The target was a DUF4878 domain-containing protein from Chryseobacterium.

Target sequence: MIKKLAYNTFLILIVLSFFSCSKKENKFDNPIFSFFHELNDKNVDSFMKSYYSEKPDYVLSQYRIVLNQLKNSDITITDYNHYEGEKINIDGDTKNIFIISHDQEIITSVKVEDKKVKYLLSINKGKELIGWL

Starting nanobody, numbered sequentially: QVQLVESGGGLVQAGGSLRLSCAASGSISNIYAMGWYRQAPGKERELVAAIDFLDITKYADSVKGRFTISRDNAKNTVYLQMNSLKPEDTAVYYCNFEGRPTIGKNDKVYDYWGKGTPVTVSS

Modelled complex:
Amino acid sequence: MIKKLAYNTFLILIVLSFFSCSKKENKFDNPIFSFFHELNDKNVDSFMKSYYSEKPDYVLSQYRIVLNQLKNSDITITDYNHYEGEKINIDGDTKNIFIISHDQEIITSVKVEDKKVKYLLSINKGKELIGWL
Amino acid sequence: QVQLVESGGGLVQAGGSLRLSCAASGSISNIYAMGWYRQAPGKERELVAAIDFLDITKYADSVKGRFTISRDNAKNTVYLQMNSLKPEDTAVYYCNFEGRPTIGKNDKVYDYWGKGTPVTVSS
């Protein structure tokens, strides 16, 4: 019998090579992935009016600026609690808050609610979060 | 270089419990998902449980209600609590981390796999 460790390592390597294929699909129906997929598939005004149909026009005007920065960019998504750079201060629950950046520069902070990217912009007083648009 | 280190496997009697842990020894940029797979002798590797960065979970039907996946985001660690174990749960358990450092036109996916931890459930 081949050495159990060496044999198991050989079998593991064979199995791992079959499972090493990269995947791009949204296998969890993750709302952040769905958001970027739809944003990148539509023009910004169409996306904004369908995805954020309940937001008032003054919010949409601000959202348009951020959405144009996000569209077709390589985006890094970082949990707020693990972002190591300078960020807004949040005194309260930071669950489902994410920092969206490009090349380590923050574009926006977002909050996921109700299975969507519900808030695309924070309202701040200085560095302190006081609300969401 | 990233290495995944599993722990918590072993021999247990039917009806017992085990808790598996898997931690990354290096830095993985933007972990999209973590999970557990298992492979019994003569069988295909199958998904047991997975959890994404929004804590959305998936479970194999055979383990629903008995197994619970969780993660410690601060430690890049995933856990599998396995309760009410059955002999049919006997397998080598592998952890998997999926890294997605970017989302966009240069979307890259990196899979990391542990070496496996054996679990044996005796009757």

All structures and binding changes described here were computed predictions, not measurements.

Round 1 made p.Leu54Phe in the binder's CDR2, where leucine had packed against target Pro31, Ile32 and Phe98. The mutation was predicted to strongly disfavor complex formation. Phenylalanine kept those partners and added target Asn30 and Val112, but the pose shifted. Binder Tyr32 traded target Phe28 for Ile77, and binder Glu98 lost its salt bridge to target Lys27. The ring was probably too bulky to fit without displacing the binder.

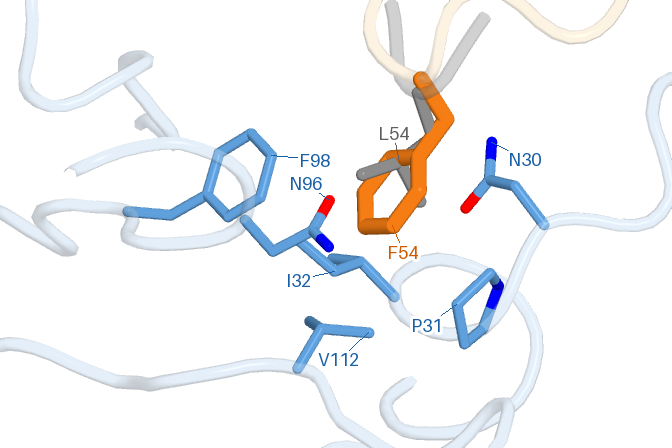
The p.Leu54Phe site near target Pro31, Ile32, Phe98 and Val112, with the old side chain gray, the new one orange and target residues blue. Dashes in these pictures mark polar contacts in a single prediction; some don't hold up in repeat predictions, and the text doesn't count them.

Round 2 tried p.Asp52Gly at a CDR2 aspartate that lay against target Phe28 and hydrogen-bonded to target Asn30. This lowered predicted affinity sharply. The model could no longer place the binder with confidence, suggesting that the carboxylate helped anchor the loop.

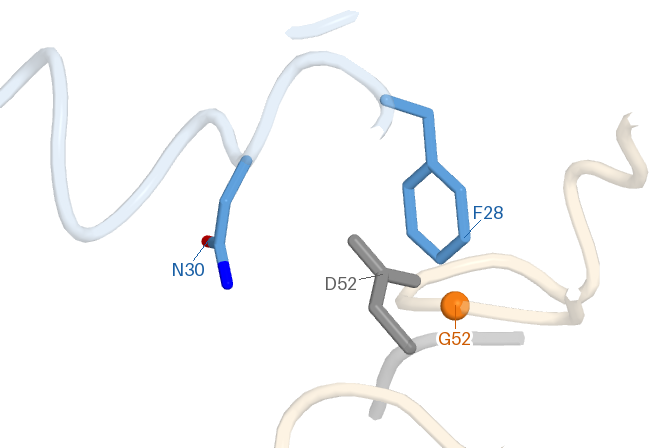
The p.Asp52Gly site with target Phe28 and Asn30.

Round 3 combined p.Ile51Asp/p.Lys105Ser. Ile51 in CDR2 had only grazed target Phe28, while the backbone of Lys105 in CDR3 hydrogen-bonded to target Asp74. The variant ended up a much weaker predicted binder. Asp51 still grazed Phe28, Ser105 lost the hydrogen bond, binder Tyr32 left Phe28, and framework Asn73 lost bonds to target Asp79 and His82. Position 51 usually faces a nanobody's core, where a charge could be disruptive, but neither mutation was tested alone.

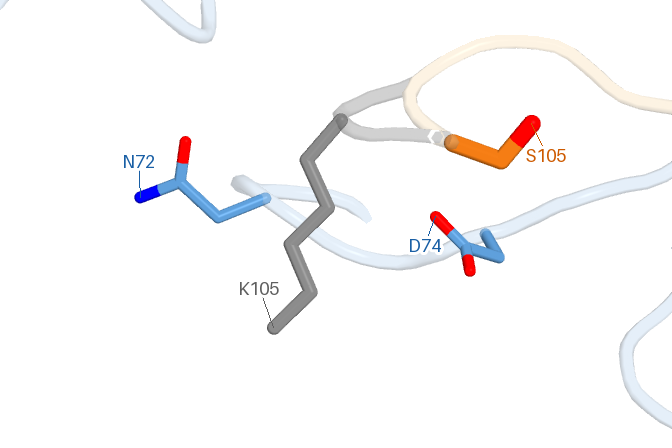
The p.Lys105Ser site with target Asn72 and Asp74.

Round 4 introduced p.Asp55Ser/p.Glu98Gln, replacing binder residues that formed salt bridges with target Lys95 and Lys27, respectively. The pair was expected to disfavor complex formation. Ser55 had no stable partner, Gln98 merely brushed target Asn26, and the pose moved. Losing charge pairing with the lysines was a plausible cause, though the two losses could not be separated.

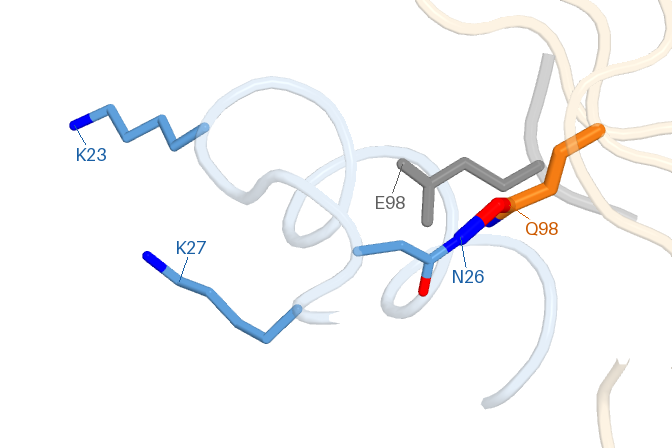
The p.Glu98Gln site with target Lys23, Asn26 and Lys27.

Round 5 made p.Pro101Thr in CDR3, where proline had lightly touched target Ile75 and Thr76. Predicted affinity stayed about the same, and the starting design remained the current lead. Thr101 grazed Thr76 in a shifted pose. Binder Tyr32 gained a hydrogen bond to the target Ile77 backbone, while it and binder Lys58 came off Phe28, so gains and losses may have balanced.

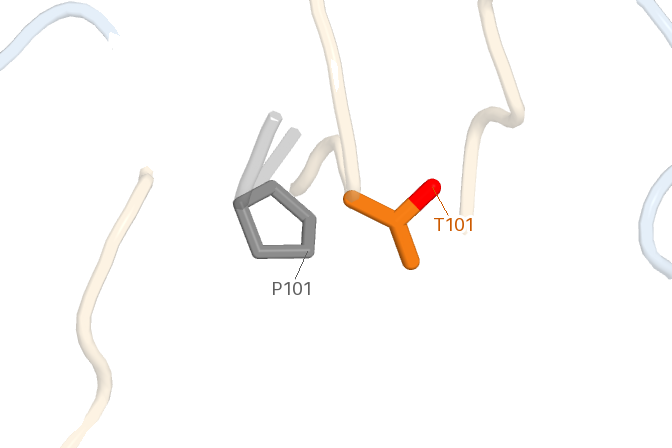
The p.Pro101Thr site, with the old binder laid onto the new pose and no target residue near enough to draw.

Round 6 tested p.Lys58Ile. This CDR2 lysine had hydrogen-bonded to the backbone of target Lys27 and rested on Phe28. With the swap, the design became a stronger predicted binder and the current lead. Ile58 packed against both target residues, although the hydrogen bond and binder Glu98's salt bridge disappeared. A compact hydrophobic side chain probably suited the Phe28 ring better, and it removed a positive charge beside Lys27.

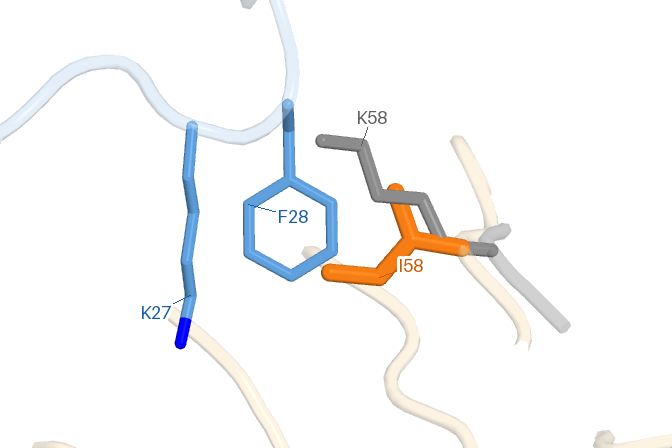
The p.Lys58Ile site with target Lys27 and Phe28.

Round 7 added p.Arg100Glu/p.Gly104Lys in CDR3. In the current lead, Arg100 lay against target Glu25, and Gly104 skimmed Ser73 and Asp74. The pair was predicted to favor complex formation and was carried forward. Glu100 had no consistent contact, while Lys104 packed on Asp74. Binder Phe53 reached target Ile77, binder Ile56 reached target Asn30, and the Glu98 salt bridge returned, though binder Ile58 and Ile103 let go of target Lys27 and Ile77. Either charge change could have helped the loops settle.

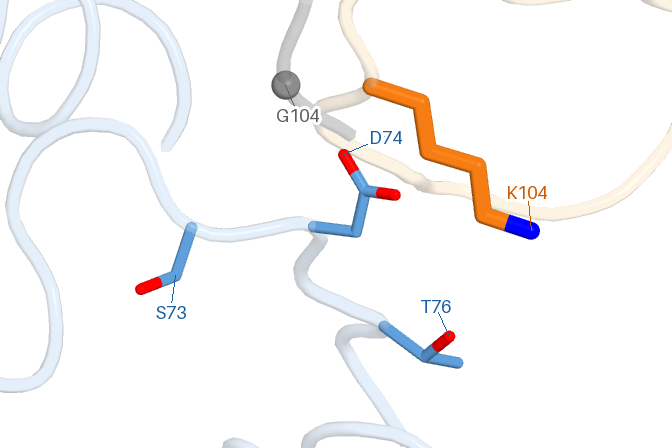
The p.Gly104Lys site with target Ser73, Asp74 and Thr76.

Round 8 tried p.Thr102Tyr/p.Lys104Asn/p.Lys105Arg. Binder Thr102 had packed on target Thr76 and Lys104 on Asp74, which Lys105 barely reached. Together these lowered computed affinity. Asn104 hydrogen-bonded to target Asn40 and the Ser73 backbone, but Tyr102 made only glancing contacts and Arg105 had no steady partner. The new bonds perhaps failed to repay the lost packing on Thr76 and Asp74.

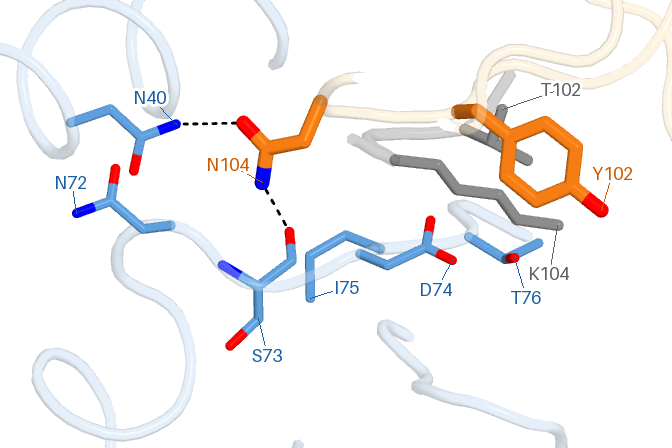
The p.Lys104Asn/p.Thr102Tyr sites with target Asn40, Ser73, Asp74 and Thr76, the old binder laid onto the new pose.

Round 9 made p.Lys104Gly/p.Lys105Asn/p.Asp107Gly. The two binder lysines met target Asp74 as before, and Asp107 had no lasting target contact. The result was a stronger predicted binder, which became the current lead. Gly104 only brushed Asp74, but the Asn105 backbone hydrogen-bonded to it and binder Asn106 packed against it. Gly107 stayed clear of the target. The glycines may have let CDR3 bend into a better fit, and Lys104 from round 7 proved dispensable in this setting.

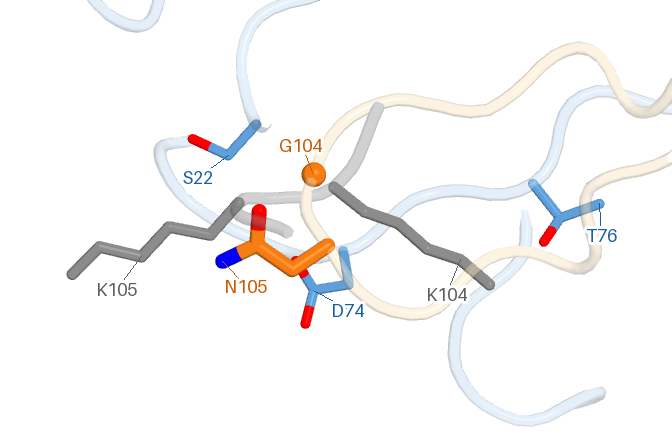
The p.Lys104Gly/p.Lys105Asn sites with target Ser22, Asp74 and Thr76.

Round 10 tested p.Asp52Asn, where the binder's aspartate still lay on target Phe28 and hydrogen-bonded to target Asn30. The mutation was predicted to heavily disfavor complex formation. As with glycine, no reliable pose emerged. Asparagine nearly matches aspartate in shape but is neutral and replaces an acceptor with a donor, so the carboxylate itself seemed necessary.

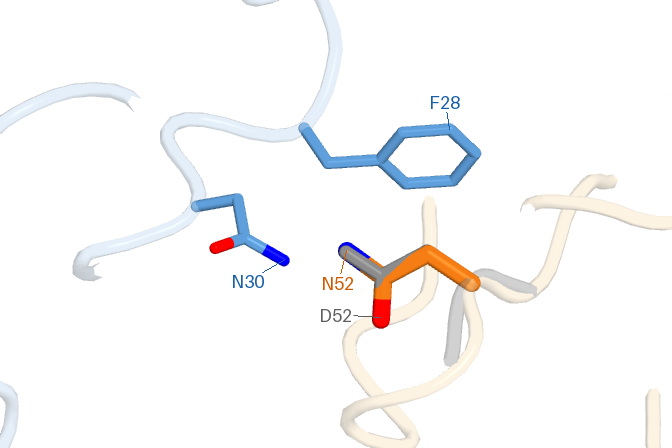
The p.Asp52Asn site with target Phe28 and Asn30, the variant laid onto the earlier design's pose.

Round 11 paired p.Tyr32Phe/p.Ile58Phe. Tyr32 in CDR1 had packed against target Phe28 and Phe33, and Ile58 against Phe28. Modelled affinity fell. Phe32 kept both partners, but Phe58 lay on target Lys27 instead of Phe28. Despite some new contacts elsewhere, the Glu98 salt bridge broke and binder Pro101 left Phe33. The larger ring at 58 may have fitted poorly, though the missing tyrosine hydroxyl could also have mattered.

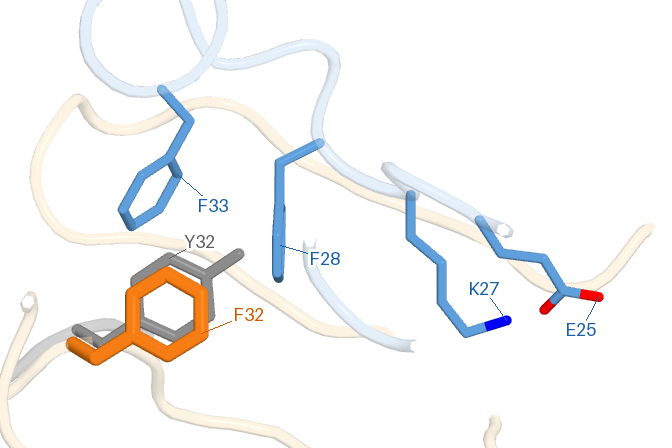
The p.Tyr32Phe site with target Glu25, Lys27, Phe28 and Phe33.

Round 12 introduced p.Glu100Leu/p.Ile103Leu. Binder Glu100 had grazed target Thr76, while Ile103 packed on Phe33, Phe36 and Ile75 and shared a backbone hydrogen bond with Ile75. This gave a far weaker predicted binder. In a shifted pose, Leu100 settled on target Ile32 and Phe33, Leu103 moved to Asn40 and Lys71, and binder Phe53 lost Phe33 and Ile77. Leu100 may have competed for the hydrophobic patch, or leucine's different branching may have dislodged position 103.

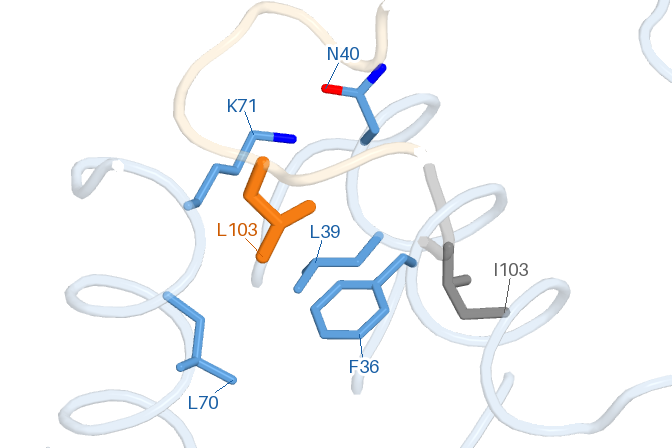
The p.Ile103Leu site with target Phe36, Asn40 and Lys71, the old binder laid onto the new pose.

Round 13 combined p.Tyr32Met/p.Glu100Asn/p.Ile103Val. Binder Tyr32 had spanned target Phe28 and Phe33, Glu100 had brushed Thr76, and Ile103 had covered Phe33, Phe36 and Ile75. The set was expected to strongly disfavor complex formation. Met32 held only Phe33, Asn100 had no stable partner, and Val103 kept its backbone bond but missed Phe33. The pose shifted, breaking binder Pro101's backbone bond to target Ile77. Thinner coverage of the target's aromatic rings was a possible cause.

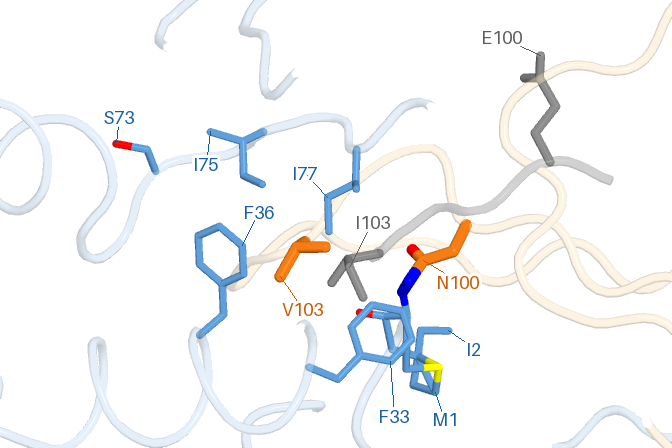
The p.Ile103Val/p.Glu100Asn sites with target Phe33, Phe36, Ile75 and Ile77.

Round 14 made p.Thr102Val/p.Ile103Phe/p.Asn106His, at binder residues that had rested on target Thr76, the Phe33, Phe36 and Ile75 patch, and Asp74, respectively. The mutations lowered predicted affinity. The pose changed, Val102 and Phe103 made no steady contacts, and His106 lay against target Asp103. Phenylalanine may have been too large for isoleucine's place, though any of these mutations could have loosened the loop.

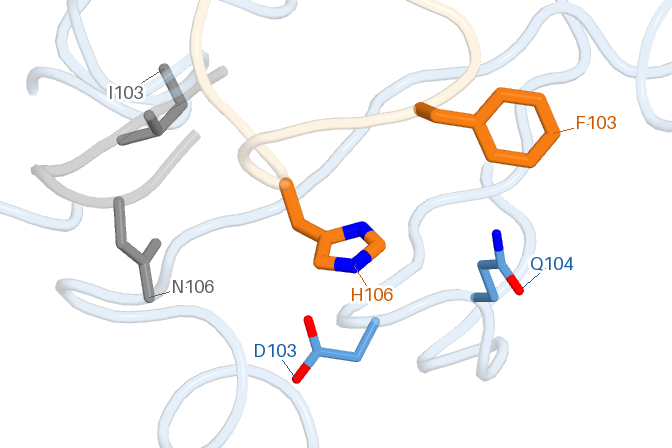
The p.Ile103Phe/p.Asn106His sites with target Asp103 and Gln104, the old binder laid onto the new pose.

Round 15 tried p.Pro101Lys/p.Asn106Phe. Binder Pro101 had packed on target Phe33 and Ile77 and bonded to the Ile77 backbone, while Asn106 lay against Asp74. The variant came out a much weaker predicted binder. The pose shifted, with Lys101 barely reaching target Ile75 and Phe106 finding no stable partner. Binder Tyr32 and Phe53 also lost Phe28 and Ile77. A long charged chain at a hydrophobic patch and an aromatic ring beside a carboxylate both looked like mismatches. Threonine had been tolerated at 101, but when that position was barely engaged.

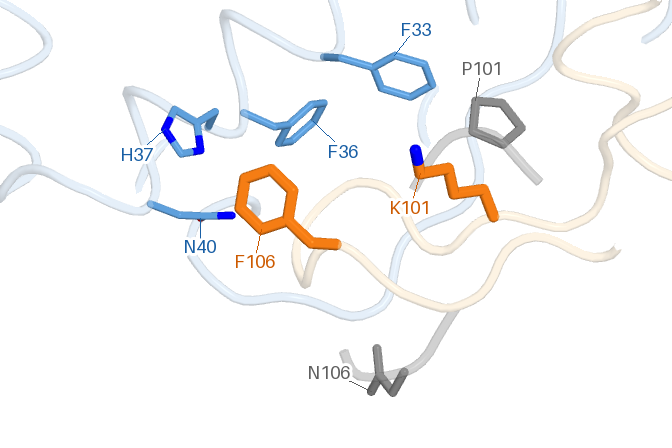
The p.Asn106Phe/p.Pro101Lys sites with target Phe33, Phe36, His37 and Asn40, the old binder laid onto the new pose.

The best design came from round 9 and carried p.Lys58Ile/p.Arg100Glu/p.Lys105Asn/p.Asp107Gly. It was predicted to bind far better than the start, with a confidently modelled interface.

Final sequence: QVQLVESGGGLVQAGGSLRLSCAASGSISNIYAMGWYRQAPGKERELVAAIDFLDITIYADSVKGRFTISRDNAKNTVYLQMNSLKPEDTAVYYCNFEGEPTIGNNGKVYDYWGKGTPVTVSS

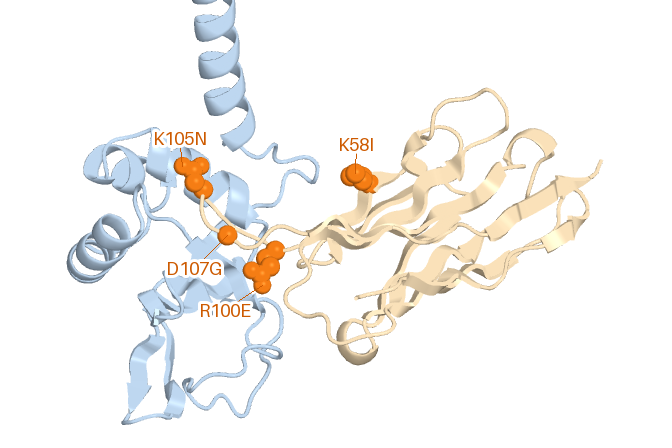
The final complex, with the target pale blue, the binder pale orange and side chains differing from the start as orange spheres.

Overall, the predictions favored close-fitting hydrophobic cover with a few specific polar anchors. Target Phe28 was best enclosed by binder Tyr32, Ala33, Ala50, Ile56 and a compact aliphatic Ile58. Binder Phe53 and Leu54 covered the surface around target Ile32 and Phe98, with leucine preferred to a ring at 54. The clearest polar requirement was binder Asp52 facing target Asn30, and keeping the acidic Asp55 and Glu98 was also favored.

In CDR3, the predictions favored Pro101 and Ile103 pairing with the backbone of target Ile77 and Ile75 while packing on Phe33, with Thr102 against Thr76. Every variant that replaced Ile103 fared worse, although each also changed something else. Small polar residues and glycines at 104 to 107 suited the region around target Asp74. The changes to avoid were removing the Asp52 carboxylate, adding a ring at 54 and, less certainly, placing a charge at 51 or bulky side chains at 58, 101 to 103 or 106.